The target was a YcfA family protein from the Microgenomates group, possibly a single domain of it: MGKLSNIRTANAVKAFEEAGFVKISQVGSHIKMRRTTQESKVQTIIIPNHKTLKEGTLRNGILRPIFMTTKEFIDLLER

The starting binder was an antibody Fv: VH: DVQLQESGPGLVKPSQSLSLTCSVTGYSVTSGGQWNWIRQFPGNKLEWMGYITAILITVYNPSLKNRVSITRDTSKNQFFLKLNSVTAEDTARYYCTRTYGFGEYWGQGTLVTVSA VL: DIVMTQSQKFMSTSVGDRVSITCKASQNVDEYVAWYQQKPGQSPKLLIYSASSRATGVPDRFTGSGSGTDFTLTINNMKSEDLADYFCQQNGGPVPTFGAGTKLELK

Predicted starting complex, target first:
Amino acid sequence: MGKLSNIRTANAVKAFEEAGFVKISQVGSHIKMRRTTQESKVQTIIIPNHKTLKEGTLRNGILRPIFMTTKEFIDLLER
Amino acid sequence: DVQLQESGPGLVKPSQSLSLTCSVTGYSVTSGGQWNWIRQFPGNKLEWMGYITAILITVYNPSLKNRVSITRDTSKNQFFLKLNSVTAEDTARYYCTRTYGFGEYWGQGTLVTVSA
Amino acid sequence: DIVMTQSQKFMSTSVGDRVSITCKASQNVDEYVAWYQQKPGQSPKLLIYSASSRATGVPDRFTGSGSGTDFTLTINNMKSEDLADYFCQQNGGPVPTFGAGTKLELK
Repeated sequence: MGKLSNIRTANAVKAFEEAGFVKISQVGSHIKMRRTTQESKVQTIIIPNHKTLKEGTLRNGILRPIFMTTKEFIDLLER
Repeated sequence: DVQLQESGPGLVKPSQSLSLTCSVTGYSVTSGGQWNWIRQFPGNKLEWMGYITAILITVYNPSLKNRVSITRDTSKNQFFLKLNSVTAEDTARYYCTRTYGFGEYWGQGTLVTVSA
Repeated sequence: DIVMTQSQKFMSTSVGDRVSITCKASQNVDEYVAWYQQKPGQSPKLLIYSASSRATGVPDRFTGSGSGTDFTLTINNMKSEDLADYFCQQNGGPVPTFGAGTKLELK
């Protein structure tokens, strides 16, 4: 239904890497990624290490806190 | 296997601009991660200068203010450093690097001396 | 900027020794510390990331520990090829910063 439904975790990780996020740990059920923003702030995202991401987790747990729009994220996915 | 190689003039006069090229083989410079410039001063102190990403986001060390810019040429698989208004304090070995996944890949480094 | 302090610039050691190199951050950086080895004429090589995770191909005699502000790189059973400069680096703040380095020398 929504554009963020059934996103594969591996594809989301690749999209975030294109935006400059790098992995800093992968232990247990989580992948942590970080980058420095152009405003000299640190952004950290925590991605559940499941086959696919729930839309609510992706939208509200990851994208919204880093101020990434759905369009920006979809554009990264489609690269 | 990613390889990075720095090139450019080894001697630059004060007040001019320092321009360096990082030539990348093994992977596309449009690949994910952080494509960095890092310099090492006499006495071994290391300083991160900034990076460029696959989507051309640039992030700079604020200590370099408006003097630094990092750009890319996809057709040559290269990315570049420009440092304006150099002084003797900019004398250092300059490295290009890539941070990706849990790895960090370094070029060999090129010495740049700023002297009249 | 977060200052990373390596209090010893030089450390004398012998083959077979256990060597511990320390690094202190001026503020909390959680576990976001890396350690690099640099031999003369070479670029730095990543040894440890996330305070305690060994990079690919790094011998298990290299171990990292610590979190927050105090970090240690330990070399067990020191070998002659381990004579080098060692740098800590934090990536907990927005600007990655490095310690000034610790040079391992033979006694």

Residues are numbered sequentially along each chain. The site ran from helical target residues E17 to A19, through G20, onto strands carrying V22 to Q26, K32, R34 to T37 and S40 to V42. It also included Q38 in a loop and L76 and R79 near the C-terminus. All structures and binding effects here were computed, and only experiments could confirm them.

## Design 1

The mutations were G to A at heavy-chain position 32, which grazed target E17 and E18, and Y to F at light-chain position 32, which packed against target I24 and R34. The design was predicted to bind far more weakly than the starting antibody, which remained the current lead. No reliable pose emerged, so it was unclear whether the added methyl or the missing hydroxyl was responsible.

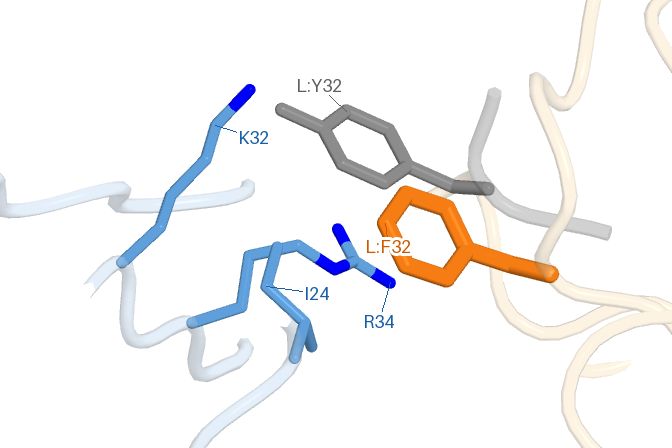
Y to F at light-chain position 32 beside target I24, K32 and R34, with the old side chain gray, the new one orange and target residues blue. Here and below, any dashes link polar atoms that lie close in one sampled model; the text goes by what most predictions agree on, which may be fewer bonds.

## Design 2

Heavy-chain position 57, resting on target Q38, went from I to Q. Light-chain position 91, whose backbone hydrogen-bonded to target R34, went from N to D. The pair underperformed in silico and was dropped. The glutamine only brushed target A19, R35 and Q38, while the aspartate kept the backbone bond without forming a salt bridge. Lost packing or an unpartnered charge may have been the cost.

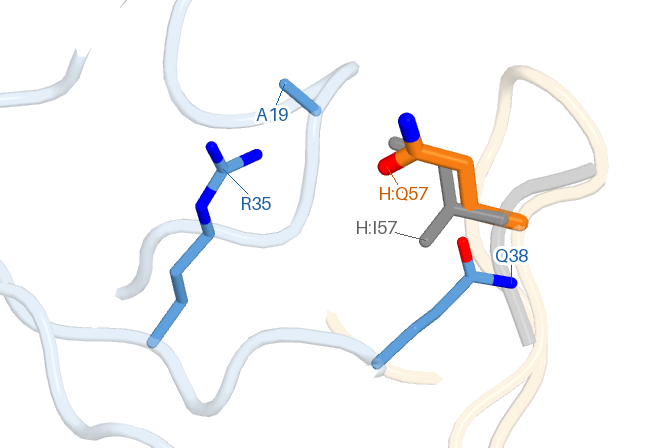
I to Q at heavy-chain position 57, with target A19, R35 and Q38.

## Design 3

The heavy chain received A to P at position 54, against target E18, and F to R at position 102, which lay across target K23, I24 and S25. Binding was predicted to be worse, and the lead stood. The proline kept its packing and gained a backbone hydrogen bond to target R79, but the arginine hardly reached target K23 and Q26. Heavy-chain R72 also came near target R79. Losing the aromatic surface and bringing like charges together were plausible penalties.

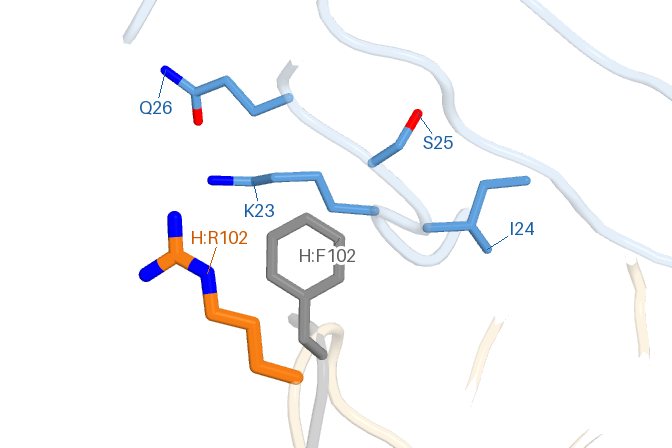
F to R at heavy-chain position 102, with target K23, I24, S25 and Q26.

## Design 4

T to I at heavy-chain position 99 altered a residue packed on target V22. P to A at light-chain position 94 altered one that touched target S40, K41 and V42 and hydrogen-bonded to T36 through its backbone. This design was predicted to bind more tightly and became the current lead. The isoleucine stayed on V22, while the alanine gave up only V42. A nonpolar partner probably suited the target valine, though the mutations were not tested separately.

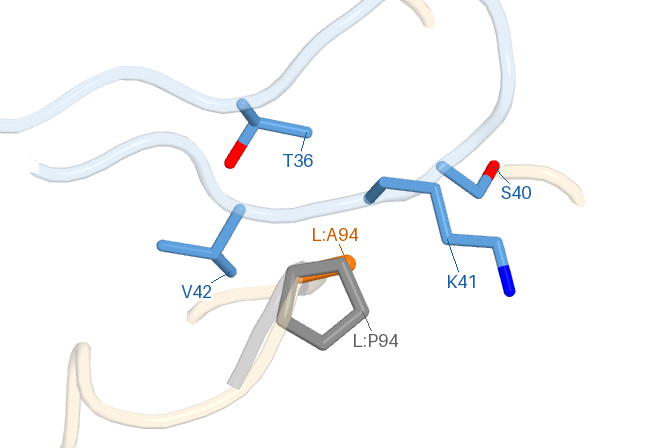
P to A at light-chain position 94, with target T36, S40, K41 and V42.

## Design 5

The mutations were I to F at heavy-chain position 55, nestled against target A19, L76 and R79, and Y to I at light-chain position 32. In the current lead, that tyrosine hydrogen-bonded to target K32 as well as packing on I24 and R34. The combination was expected to hurt greatly and was discarded. Without a dependable pose, crowding by the phenylalanine and loss of the tyrosine's contacts remained conjectures.

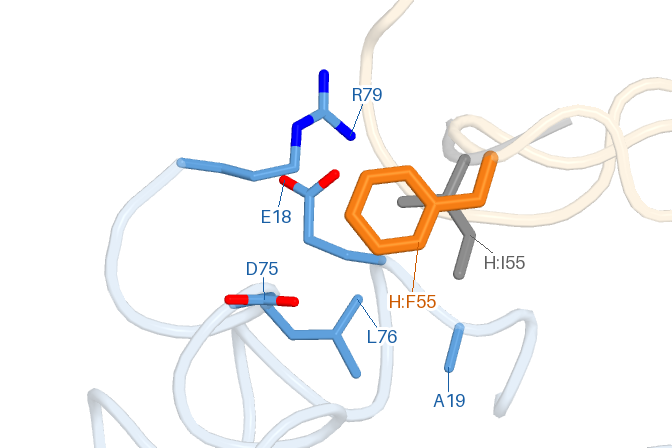
I to F at heavy-chain position 55, with target E18, A19, D75, L76 and R79.

## Design 6

Y to I at heavy-chain position 100, which packed on target E17, accompanied S to T at light-chain position 52, which had no stable target contact. The result outperformed the lead in silico and replaced it. The isoleucine still packed on E17, the threonine made no lasting contact, and heavy-chain A54 gained a backbone-to-backbone hydrogen bond with target E18. The heavy-chain loops may have settled more closely against the helix.

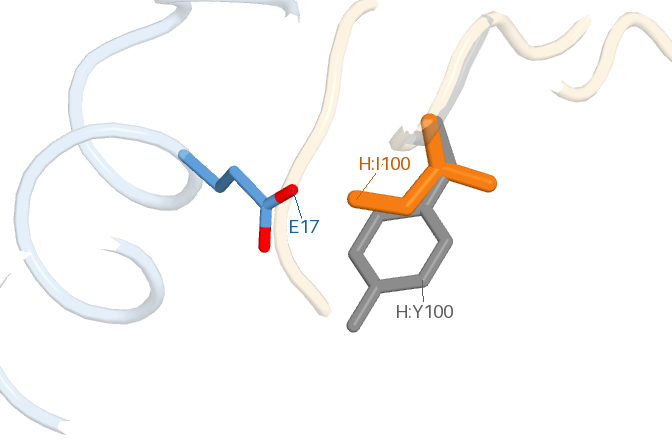
Y to I at heavy-chain position 100, with target E17.

## Design 7

The light chain received N to T at position 91, backbone-bonded to target R34, and A to P at position 94, backbone-bonded to target T36 and touching S40 and K41. Tighter binding was predicted, making this the current lead. The backbone bonds survived, the restored proline again reached target V42, and heavy-chain R72 no longer sat near target R79. Fuller packing and less repulsion may have contributed. The proline's return also hinted that design 4 had owed its gain to the isoleucine.

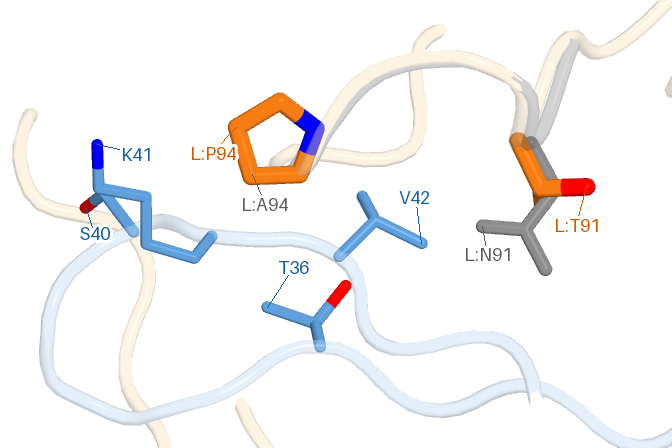
A to P at light-chain position 94 and N to T at position 91, with target T36, S40, K41 and V42.

## Design 8

The heavy chain took G to K at position 32, which skimmed target E17 and E18, and G to Y at position 101, which skimmed target E17 and K23. The design was predicted to bind much worse and was set aside. The lysine formed a salt bridge with E17 and the tyrosine packed on K23, but heavy-chain I100 and F102 lost their packing on those same residues. The added bulk apparently displaced existing contacts.

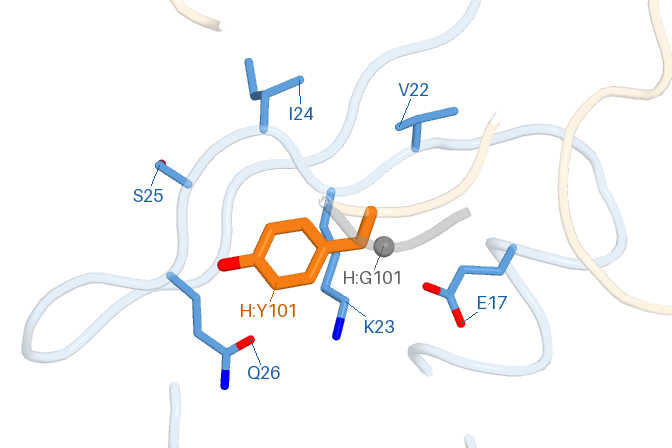
G to Y at heavy-chain position 101, with target E17 and V22 through Q26.

## Design 9

F to V at heavy-chain position 102 replaced the ring on target K23, I24 and S25. Y to E at light-chain position 32 replaced the ring contacting target I24, K32 and R34. The pair underperformed badly in silico and was not kept. The valine scarcely met K23, and the glutamate made salt bridges with K32 and R34 but left I24. Exposed charge pairs seemingly could not compensate for the lost aromatic packing.

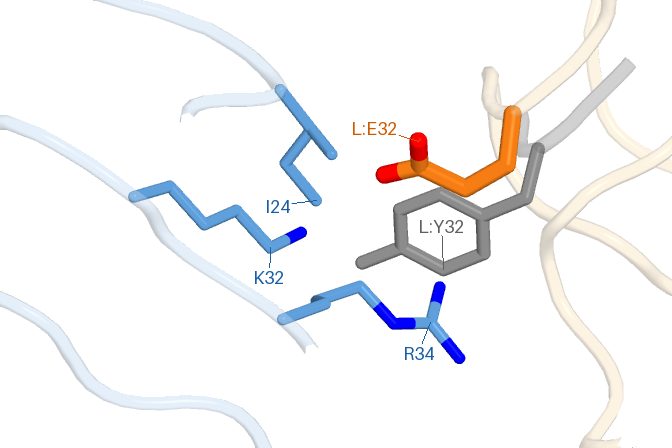
Y to E at light-chain position 32, with target I24, K32 and R34.

## Design 10

Heavy-chain position 60, backbone-bonded to target Q38, changed from Y to P. Light-chain position 31, salt-bridged to target K32, changed from E to L. Predicted binding was about the same, so the lead was retained. Neither new residue held a contact, but heavy-chain I57 packed on Q38 and T58 took over the backbone bond. This shift may have cushioned the loss, and the salt bridge appeared dispensable.

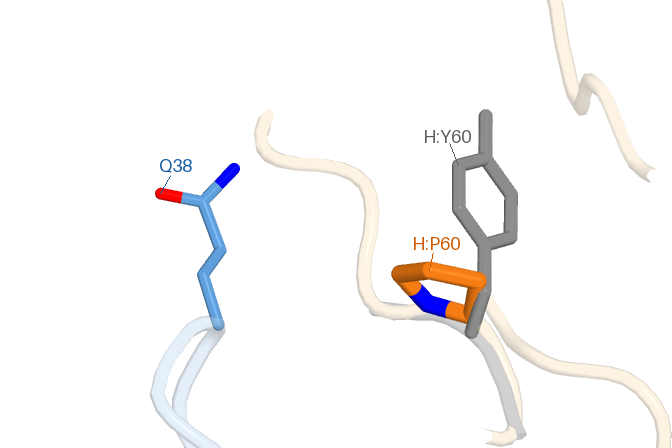
Y to P at heavy-chain position 60, with target Q38.

## Design 11

V to S at heavy-chain position 59, packed along target T36, T37 and Q38, was paired with T to E at light-chain position 91, backbone-bonded to target R34. Much weaker binding was predicted, and neither was adopted. The serine traded its packing for a hydrogen bond to the T37 backbone, probably a poor exchange. The glutamate, like the earlier aspartate, kept the backbone bond but formed no salt bridge. Heavy-chain A54 and Y60 also lost their hydrogen bonds to the target.

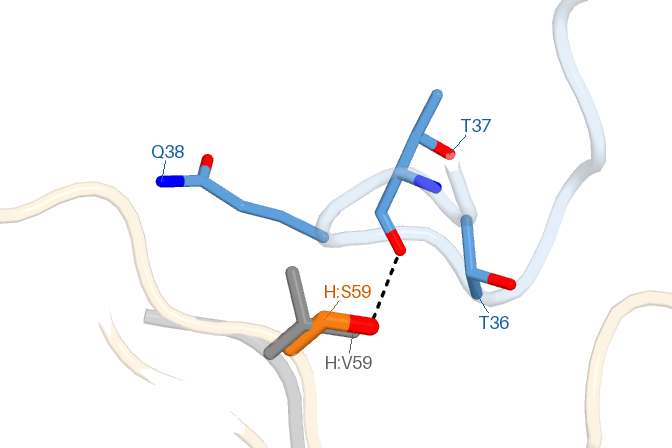
V to S at heavy-chain position 59, with target T36, T37 and Q38.

## Design 12

The heavy-chain mutations were A to G at position 54, packed and backbone-bonded to target E18, and I to L at position 99, on target V22. These were expected to hurt binding, and the lead was unchanged. The leucine kept its contact, but the glycine left E18, heavy-chain T53 slipped off target A19 and G20, and heavy-chain I55 moved from A19 onto E18. Alanine may have seated this loop better than either glycine or proline.

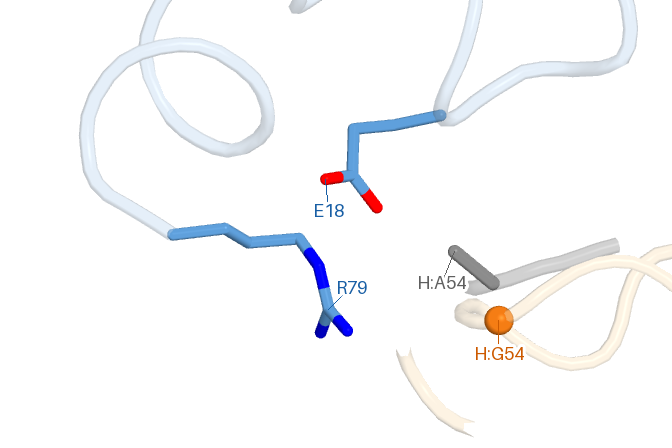
A to G at heavy-chain position 54, with target E18 and R79.

## Design 13

G to F at heavy-chain position 33 and G to T at light-chain position 92 altered residues whose backbones hydrogen-bonded to target E17 and R34, respectively. The design was predicted to bind far worse and went no further. The threonine kept its bond, but the phenylalanine merely packed on E17. Heavy-chain I100 lost E17 and A54 lost its bond to target E18, suggesting that the ring obstructed close approach to the helix.

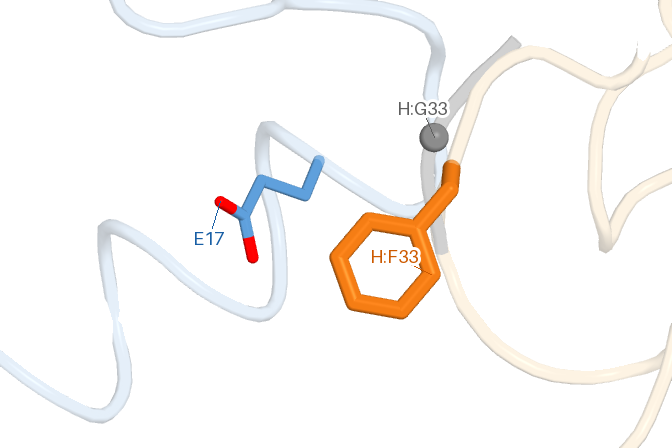
G to F at heavy-chain position 33, with target E17.

## Design 14

G to L at heavy-chain position 32, at the edge of target E17 and E18, came with Y to R at light-chain position 32, against target I24, K32 and R34. This variant fell far below the lead in silico and was rejected. Its pose could not be assigned with confidence. The leucine may have distorted its loop, or the arginine may have been repelled by the target's basic residues.

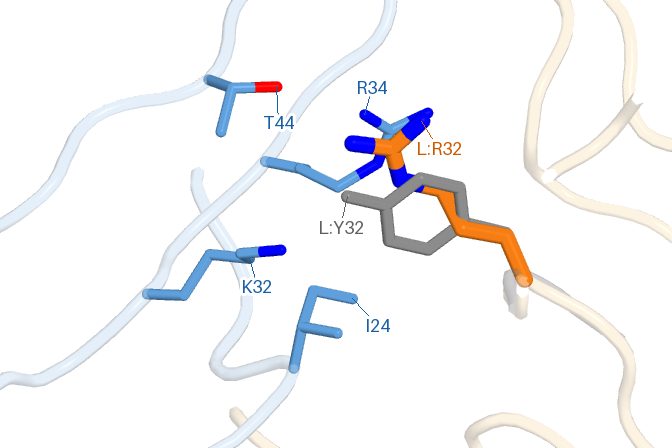
Y to R at light-chain position 32, overlaid on the earlier design's pose, with target I24, K32, R34 and T44.

## Design 15

The heavy chain received Q to E at position 34, which packed on target G20 and V22 and hydrogen-bonded to the G20 backbone, and V to S at position 59, along target T36 to Q38. Predicted binding was far weaker, leaving the lead in place. No trustworthy pose was found. Glutamate lacks glutamine's hydrogen-bond donor, which may have mattered, but the serine had also appeared in the much poorer design 11.

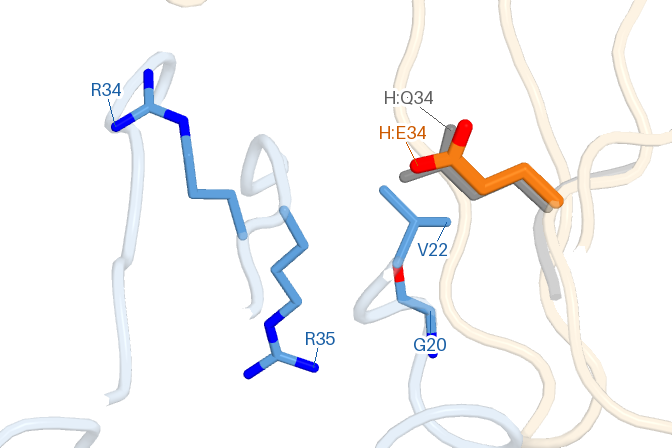
Q to E at heavy-chain position 34, overlaid on the earlier design's pose, with target G20, V22, R34 and R35.

## What the predictions favored

Design 7 was the best overall, with a confidently modelled interface and far better predicted binding than the start. It carried T to I at heavy-chain position 99, Y to I at heavy-chain position 100, S to T at light-chain position 52 and N to T at light-chain position 91.

Its sequence was: VH: DVQLQESGPGLVKPSQSLSLTCSVTGYSVTSGGQWNWIRQFPGNKLEWMGYITAILITVYNPSLKNRVSITRDTSKNQFFLKLNSVTAEDTARYYCTRIIGFGEYWGQGTLVTVSA VL: DIVMTQSQKFMSTSVGDRVSITCKASQNVDEYVAWYQQKPGQSPKLLIYSATSRATGVPDRFTGSGSGTDFTLTINNMKSEDLADYFCQQTGGPVPTFGAGTKLELK

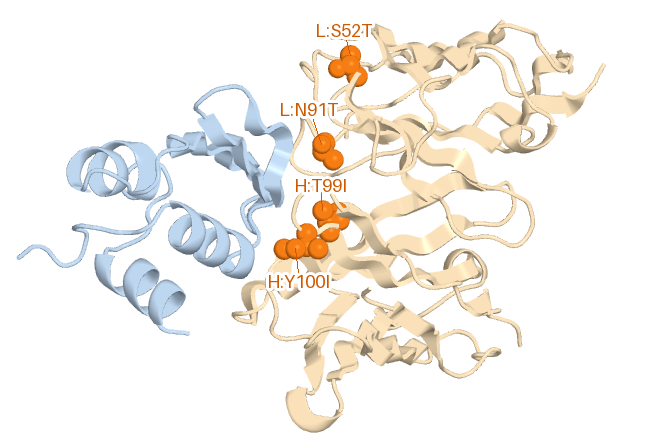
The final complex, with the target pale blue, the binder pale orange and side chains differing from the start as orange spheres.

Because mutations came in pairs, individual preferences remained inferences. In the heavy chain, the predictions favored isoleucines at 99 and 100 against target V22 and E17, and an aromatic ring at 102 over K23 to S25. They also favored glutamine at 34 beside target G20, and branched nonpolar residues at 55 and 59 against L76 and T36 to Q38. Small residues suited the helix, with heavy-chain G33 and A54 making backbone bonds to target E17 and E18.

In the light chain, the predictions favored tyrosine at 32 against target I24, K32 and R34. They also favored threonine at 91, glycine at 92 and proline at 94, whose backbones bonded to target R34 and T36. They disfavored enlarging the interface glycines, placing an acid at light-chain position 91, and giving up close packing for a new salt bridge or hydrogen bond.